# Designing a minibinder against a bacterial response regulatory domain-containing protein

Target sequence: MLGEPPTGYLPCPAFLMRLYEGGVCMKTNRVLIVSDSPNRRNFLEHHVKCHGLAPIWYPNIMSAKKAIKSDPFSMVAVDLSLPVEPKLTLVRETYHYQPDAEVITIEKEEYLKNTGALSSFSSVVSIGSIESFPDKLDAY

Starting minibinder: QRMSREAKRPMFDIIFDMYERGGPDAAIEALRRLEAASDPSFRRFFRWLRRLFEQVREERREEAQ

In silico complex, binder last:
């Protein structure tokens, strides 16, 4: 029944047992990271791992869209360097395919300065600094 | 409870449909009206979306040039 989990991301059988217990599909520990920056990718992956979650990385929005159609994610983090329109299409598709996933968009601070961060919304959150991402993981 | 959060999901989808049908200007105009007519809790949500669609418009203009 169970496939063999990747070594290093799913270190214990208890995680697999939670997937089958309760008669309801359990939340995944997979976090989708979308970034074309090696430094920001490393930062995001590091903090996802520090929170006991499994980072799954793709360099672009198209690959991320394919992933959310085929694999479960509890969170999707989208880096600031990606164009805004494709990010919004990913937000919409995540809403359709993974409605329980939280989407974090990282935007330039000037987009958010006069609007305030919209951290209270369960489906989509925009943050003006990548340094705020660990706080979103803590709230998760 | 979380009524305002769940109301914002359908509103995002409606606005995105307007964007797809009429381009970023259609979404921006609708959001401007919603922002002006809303209480503070929804005003920030609509302003956030309006600014993002304004950036989409700018990115399209740069690509067209």
């Amino acid at each position: 029944m169970l496939g063999e989990p990747p070594t290093g991301y799913l270190p214990c059988p208890a995680f697999l047992m939670r997937l089958y217990e309760g008669g309801v599909c359990m939340k995944t520990n997979r976090v989708l990271i979308v970034s074309d920056s090696p430094n920001r990718r490393n930062f995001l992956e590091h903090h996802v791992k520090c929170h006991g979650l499994a980072p799954i990385w793709y360099p672009n929005i198209m690959s991320a869209k394919k992933a959310i159609k085929s694999d479960p994610f509890s969170m999707v983090a989208v880096d600031l360097s990606l164009p805004v329109e494709p990010k919004l299409t990913l937000v919409r598709e995540t809403y359709h395919y993974q409605p329980d996933a939280e989407v974090i968009t990282i935007e330039k601070e000037e987009y958010l300065k006069n609007t305030g961060a919209l951290s209270s919304f369960s489906s989509v959150v925009s943050i003006g600094s990548i340094e705020s991402f660990p706080d979103k993981l803590d709230a998760y | 409870q979380r009524m305002s959060r769940e109301a914002k999901r359908p509103m995002f989808d409606i606005i995105f449909d307007m964007y797809e049908r009429g381009g970023p200007d259609a979404a921006i105009e609708a959001l401007r009206r919603l922002e002006a007519a809303s209480d503070p809790s929804f005003r920030r949500f609509f302003r956030w979306l309006r600014r993002l669609f304004e950036q989409v418009r700018e990115e399209r203009r740069e690509e067209a040039q």

All structures and binding changes described here were computed, not measured, and reflect how a structure prediction model rated each variant's interface.

## The binder's first and third helices

Trial 1 made the replacements R5G, D13E and R51F in the starting design, and computed binding went up. On the binder's third helix, Arg51 had rested against target Thr115, whereas Phe51 also reached target Tyr111, a natural partner for a nonpolar ring. On the first helix, Glu13 kept the salt bridge that Asp13 had made with target Arg92, and its longer side chain lay against that arginine. Position 5 only grazed the target either way. The three replacements could not be credited separately, and all were carried forward.

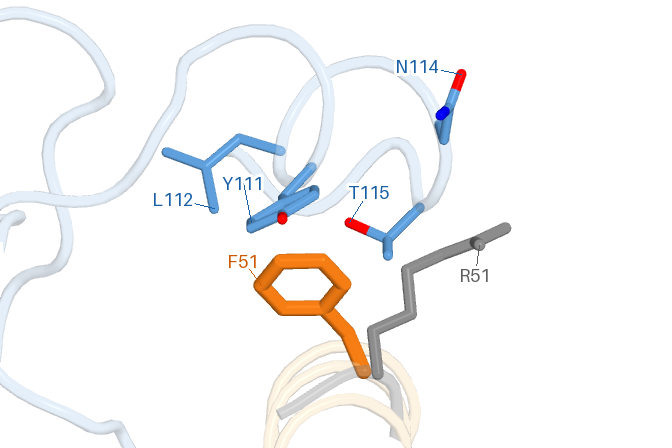
R51F is shown with target Tyr111 and Thr115, with the old side chain in gray, the new one in orange and the target's residues in blue. In every panel, a dashed line is a polar contact in that particular model; only those that persist from model to model count as bonds in the text.

Trial 2 introduced K8F and L52F, which were predicted to be tolerated, with little change from the best design so far. Binder Phe8 stayed against target Phe121 but could not make the hydrogen bond that Lys8 had donated to the backbone of target Ser120. Binder Phe52 kept the leucine's contacts with target Val84 and Leu88 and extended to Glu107. Gains and losses may have balanced, and neither replacement was kept.

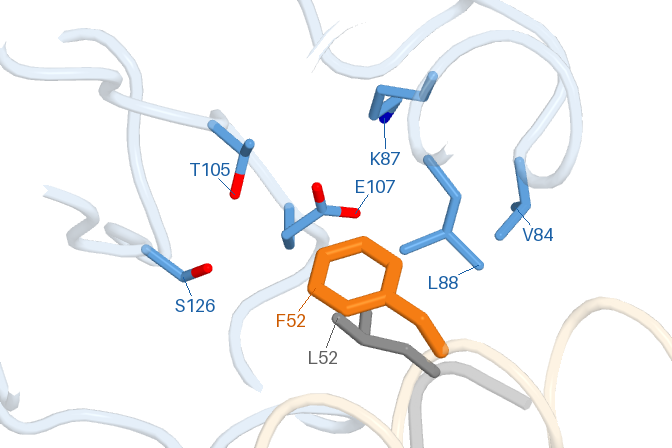
L52F is shown with target Val84, Leu88 and Glu107.

In trial 3, the pair R2M and E20F was computed to be unfavorable. Binder position 2 had no lasting contact before or after. Binder Glu20, however, had formed a salt bridge with target Arg92, which Phe20 merely brushed. The binder shifted, and its Lys8 and Arg9 lost hydrogen bonds to the target backbone. Removing the charge pair may have loosened the first helix in this arrangement, and the variant was set aside.

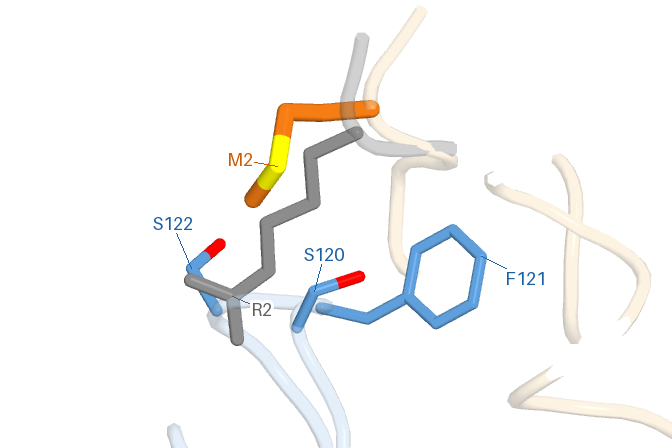
R2M is shown with target Ser120, Phe121 and Ser122, with the old binder superimposed on the new pose.

## Around target Phe121, Arg92 and Tyr95

Trial 4 combined R44H and F45V and was predicted to destabilize the complex greatly. Binder Arg44 had made no steady contact, while its neighbor Phe45 had lain against target Phe121. The variant could not be placed reliably, so its contacts were unknown. A short, branched valine would reach less far than a ring and suit a helix less well, making F45V the likelier cause. Both replacements were dropped.

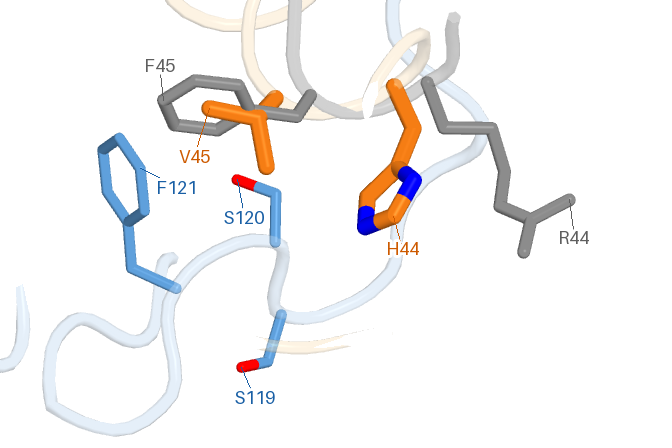
R44H and F45V are shown with target Ser119, Ser120 and Phe121.

With E13R and F51L in trial 5, computed binding went down sharply. No trustworthy arrangement of the complex emerged. Binder Glu13 had paired with target Arg92, so an arginine there would set one positive charge against another. Leu51 remained nonpolar but might have covered target Tyr111 and Thr115 less well than Phe51. Charge repulsion was the simpler explanation, though untested on its own, and the pair was discarded.

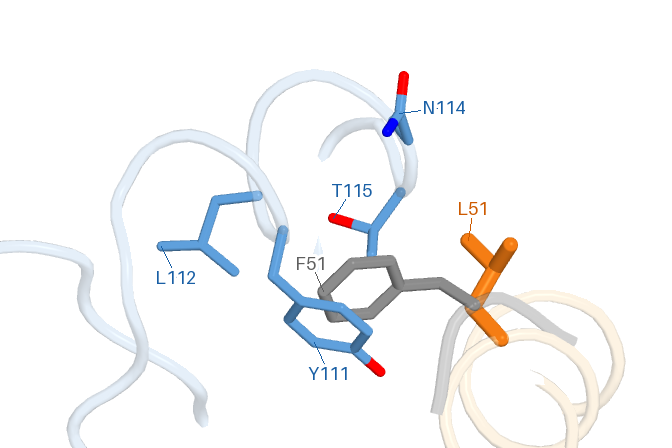
F51L is shown with target Tyr111 and Thr115.

The replacements of trial 6, R9I and F12W, were strongly disfavored by the calculation. Again the binder's position was uncertain. Its Arg9 had leaned on target Tyr95 and hydrogen-bonded to the backbone of Pro99, which an isoleucine side chain cannot do. Its Phe12 had sat against target Val91, Arg92 and Tyr95, where tryptophan may have been too bulky. Neither replacement was retained.

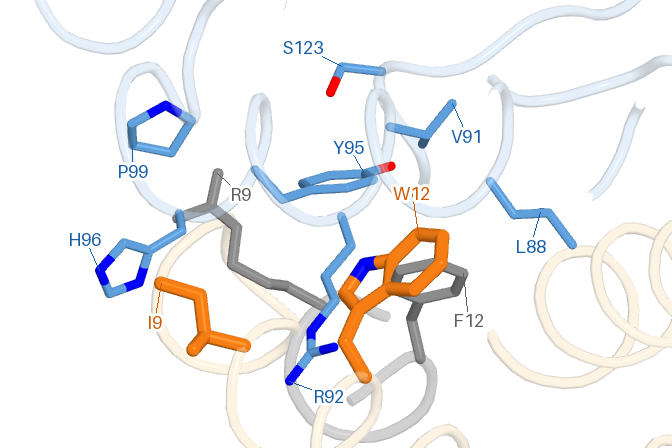
F12W and R9I are shown with target Val91, Arg92, Tyr95 and Pro99.

## Around target Tyr111, His96 and Thr105

Trial 7 brought in S41M and F51M, a combination predicted to be advantageous. Binder position 41 made no steady contact with either side chain. Met51 kept the contacts of Phe51 with target Tyr111 and Thr115 and added Glu107, perhaps because a flexible, unbranched chain adapted better to this surface. The binder also shifted. Its Lys8 moved from target Ser120 and Phe121 to Tyr95, and its Arg9 exchanged the hydrogen bond with target Pro99 for one with His96. This variant became the best design so far.

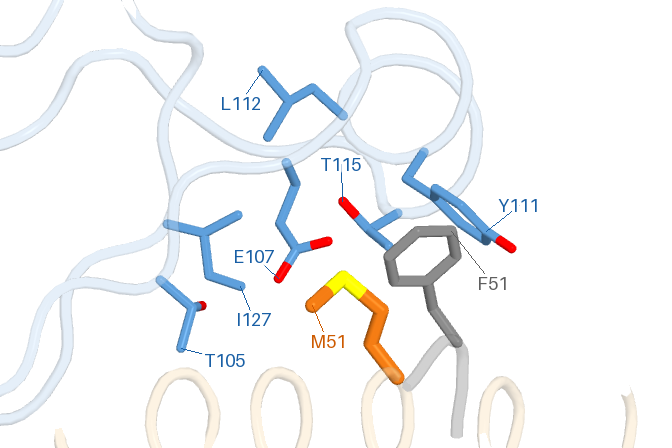
F51M is shown with target Glu107, Tyr111 and Thr115.

For trial 8, the replacements were K8Q, E13D and E59D, and computed binding went down. Binder Gln8 made hydrogen bonds to target Tyr95 and Ser123, where Lys8 had lain against Tyr95 and Val124. Binder Asp13 kept the salt bridge with target Arg92 but no longer rested against it. On the third helix, Glu59 had hydrogen-bonded to the backbone of target Val84, a residue that Asp59 scarcely reached. The binder moved, and the shorter acids seemed to fit less closely. None of the three was kept.

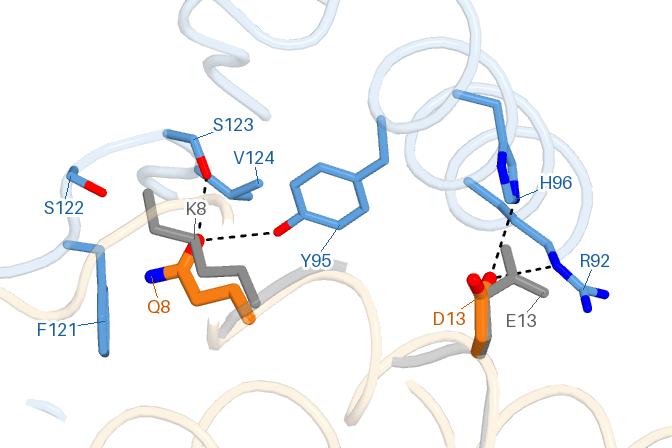
K8Q and E13D are shown with target Arg92, Tyr95, Ser123 and Val124, with the old binder superimposed on the new pose.

Trial 9 made R9T, F12L and E59P, which together were predicted to be highly damaging. The variant had no dependable placement, and each replacement offered a possible reason. Threonine was much shorter than binder Arg9, which had reached target Tyr95 and His96. Leucine lacked the ring that binder Phe12 had set among target Leu88, Val91, Arg92 and Tyr95. Proline could not reproduce the hydrogen bond of Glu59 and might have distorted the third helix. The variant was not pursued.

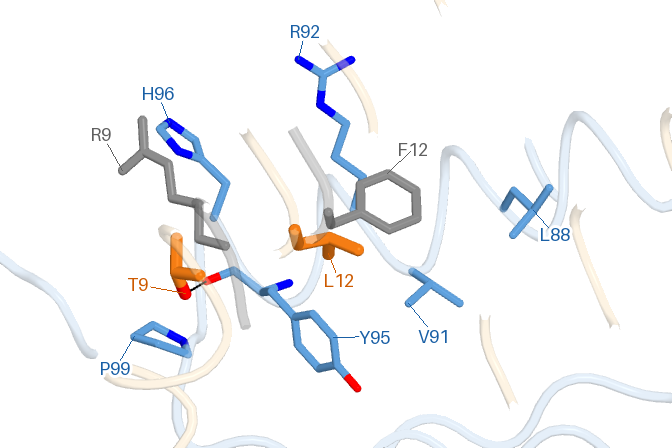
F12L and R9T are shown with target Leu88, Val91, Arg92, Tyr95 and His96.

Trial 10 paired P10E with W48F and was computed to be highly favorable. Binder Trp48 had touched target Val91, Val103, Thr105, Val125 and Ile127, with a hydrogen bond to Thr105. The smaller Phe48 touched only Thr105 and Ser126. Elsewhere, binder Phe16 and Tyr19 settled against target Leu88 and binder Leu52 against Val91, although Glu20 lost its salt bridge with target Arg92.

The smaller ring may have let the helices seat more closely on this nonpolar patch. Binder position 10 had no steady target contact, but removing its proline may have steadied the first helix. The two effects could not be separated, and both replacements were carried forward.

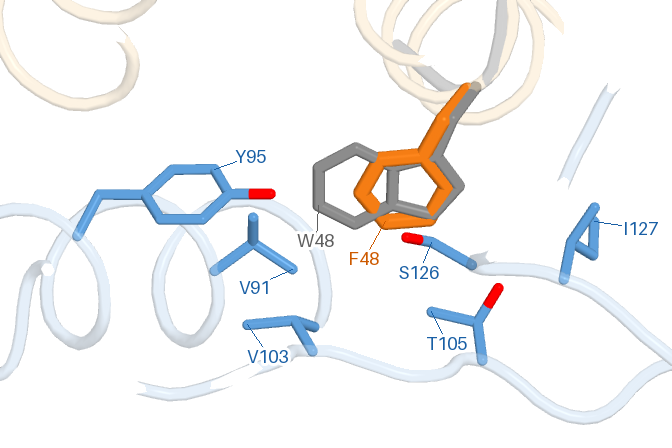
W48F is shown with target Val91, Val103, Thr105, Ser126 and Ile127, with the old binder superimposed on the new pose.

## The target helix from Val84 to His96

In trial 11, G5H and V56I were predicted to destabilize the complex severely. The binder adopted a different pose. Its Val56 had fitted against target Val84, Glu85 and Leu88, whereas Ile56 lost Leu88. Binder position 5 remained marginal, grazing target Tyr95 and Val124 in place of Pro99 and Asp100. Extra bulk at either site might have displaced the binder, and both replacements were rejected.

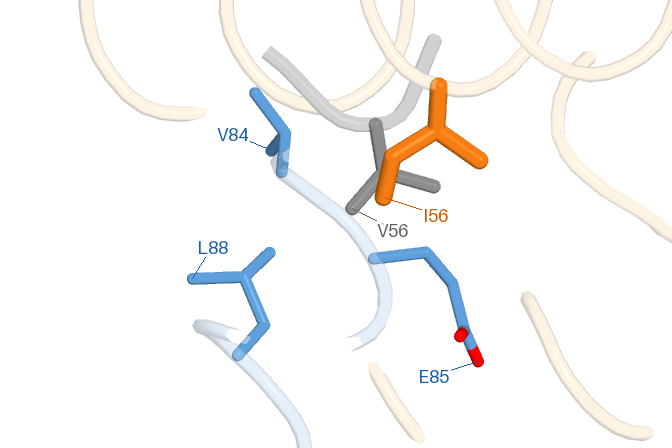
V56I is shown with target Val84, Glu85 and Leu88.

Trial 12 introduced A7G and R9E, and the calculation disfavored them. Binder position 7 stayed clear of the target. Binder Glu9 lay against target Tyr95 and His96, as Arg9 had, and even added a hydrogen bond to His96, while distant Glu59 lost its bond to the backbone of target Glu85. The local contacts did not explain the decline, though glycine may have weakened the first helix. The pair was not kept.

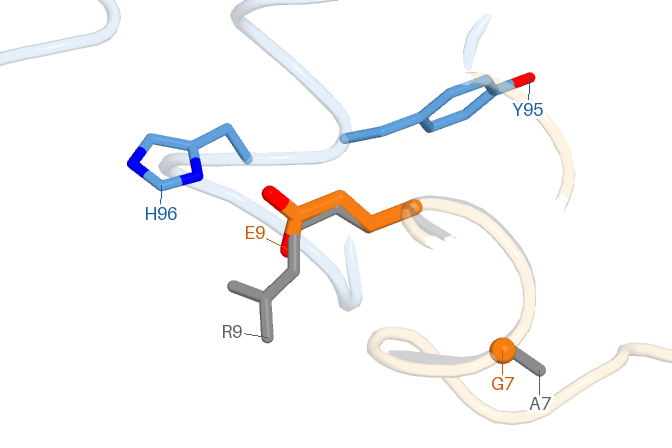
R9E and A7G are shown with target Tyr95 and His96, with the old binder superimposed on the new pose.

Computed binding fell steeply in trial 13, which made R2H and L49F. Binder Arg2 had by now formed a salt bridge with target Glu102, and His2 made no steady contact. Binder Leu49 had only skimmed target Tyr95, but Phe49 pressed against Leu88, Val91 and Val124. The binder shifted, its Phe12 and Tyr19 left target Leu88, and its Phe45 left Tyr95. The new ring apparently gained contacts at the expense of established ones. Both replacements were dropped.

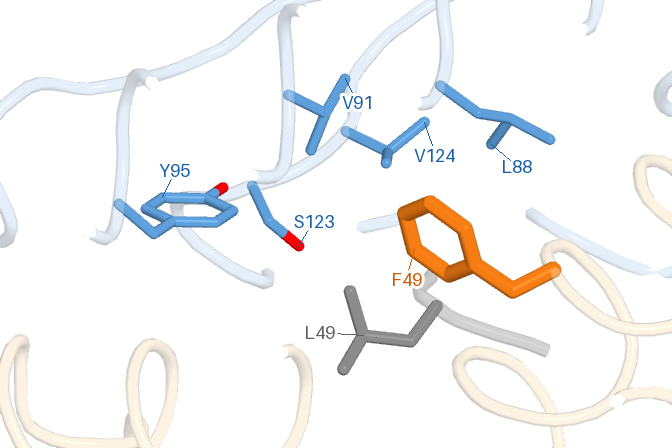
L49F is shown with target Leu88, Val91, Tyr95 and Val124.

Trial 14 combined E13Q, L52K and Q55M and was computed to be very unfavorable. Neutral Gln13 lost the binder's salt bridge from this position to target Arg92. Binder Leu52 had covered target Leu88 and Val91; Lys52 left Val91 and paired with Glu107, but came close to the like-charged Lys87. Binder Met55 still touched target Val84 and Tyr111, without the hydrogen bonds of Gln55 to Glu107 and Tyr111. The binder shifted, and the new salt bridge seemingly could not offset these losses. The variant was discarded.

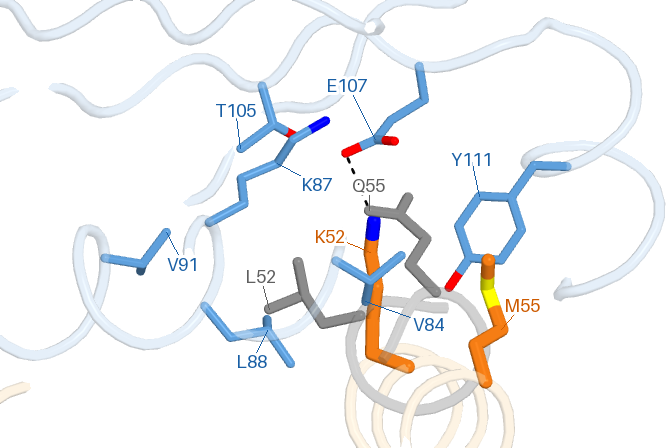
L52K and Q55M are shown with target Val84, Lys87, Leu88, Val91, Glu107 and Tyr111.

## From the interface rim to target Leu88

The replacements R2K, R9K and R44Q of trial 15 were predicted to be tolerated, leaving computed binding about the same. Binder Lys2 preserved the salt bridge with target Glu102, and Lys9 still lay along target Tyr95 and His96, as might be expected of another long, basic side chain. Binder Gln44 gave up the contact of Arg44 with target Ser122, which therefore seemed dispensable. The best design so far stayed unchanged.

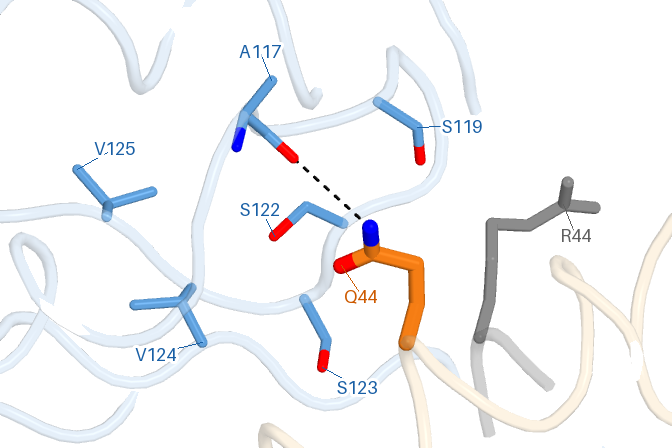
R44Q is shown with target Ser122, Ser123 and Val124.

Trial 16 made Q1N and F16L, a pair predicted to be very damaging. The binder's first residue had no lasting contact in either form. Its Phe16 had spanned target Leu88 and Arg92, whereas Leu16 touched only Arg92. Binder Glu59 also lost its hydrogen bond to the backbone of target Glu85. The missing contact with Leu88 was the likeliest cause, and neither replacement was kept.

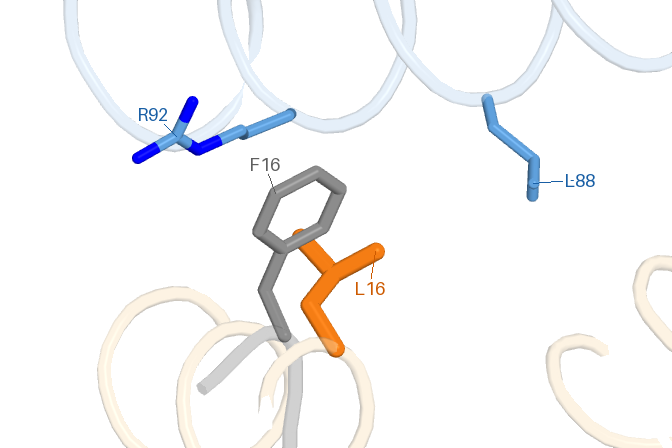
F16L is shown with target Leu88 and Arg92.

In trial 17, E13L and F16M sent computed binding far down. Binder Leu13 lay against target Arg92 but could not form a salt bridge. Binder Met16, like leucine before it, touched Arg92 and missed Leu88. The binder shifted, and its Tyr19 also left target Leu88. A restored salt bridge between binder Glu20 and target Arg92 apparently did not compensate, and the variant was set aside.

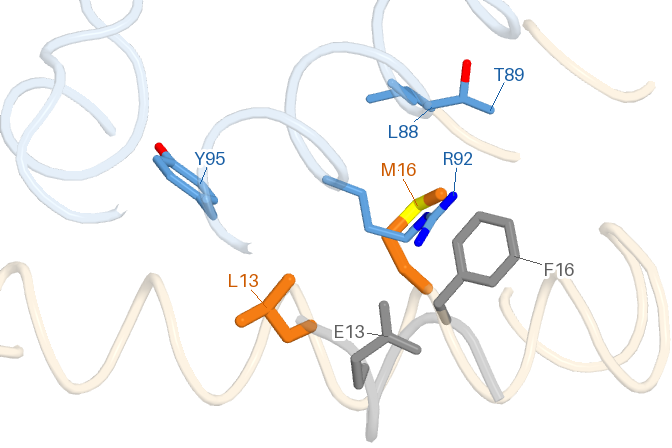
F16M and E13L are shown with target Leu88 and Arg92.

## What the target asks of a binder

The best design overall came from trial 10 and carried R5G, P10E, D13E, S41M, W48F and R51M relative to the start. Its predicted binding was far better than that of the starting design, and its interface was modelled with confidence.

Final minibinder: QRMSGEAKREMFEIIFDMYERGGPDAAIEALRRLEAASDPMFRRFFRFLRMLFEQVREERREEAQ

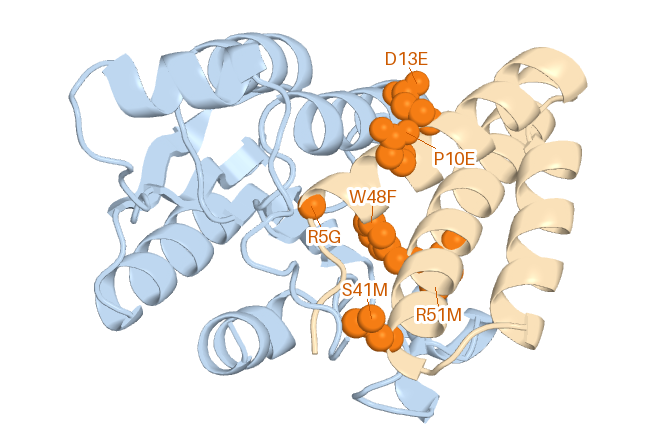
The final complex is shown with the target in pale blue, the binder in pale orange and the side chains that differ from the start as orange spheres.

The predictions favored a closely fitted nonpolar core around target Leu88, formed by binder Phe12, Phe16, Tyr19, Leu52, Phe53 and Val56. They preferred phenylalanine at binder positions 12 and 16, at position 45 beside target Tyr95, and at position 48 against target Thr105 and Ser126. Methionine suited position 51 beside target Tyr111. Because replacements were always made together, these individual preferences remained inferences.

Around the core, the predictions favored glutamate at binder position 13 opposite target Arg92, Gln55 bonding to target Glu107 and Tyr111, and Glu59 reaching the backbone of target Val84 and Glu85. Arginine or lysine served at position 2 near target Glu102 and at position 9 along target Tyr95 and His96.

The calculations argued against removing the negative charge at binder position 13, giving up the rings at 12, 16 or 45, placing a lysine at 52, and adding bulk at 12, 49 or 56. Extra contacts from one side chain were a poor guide, and the favored design was one in which both helices rested together on target Leu88.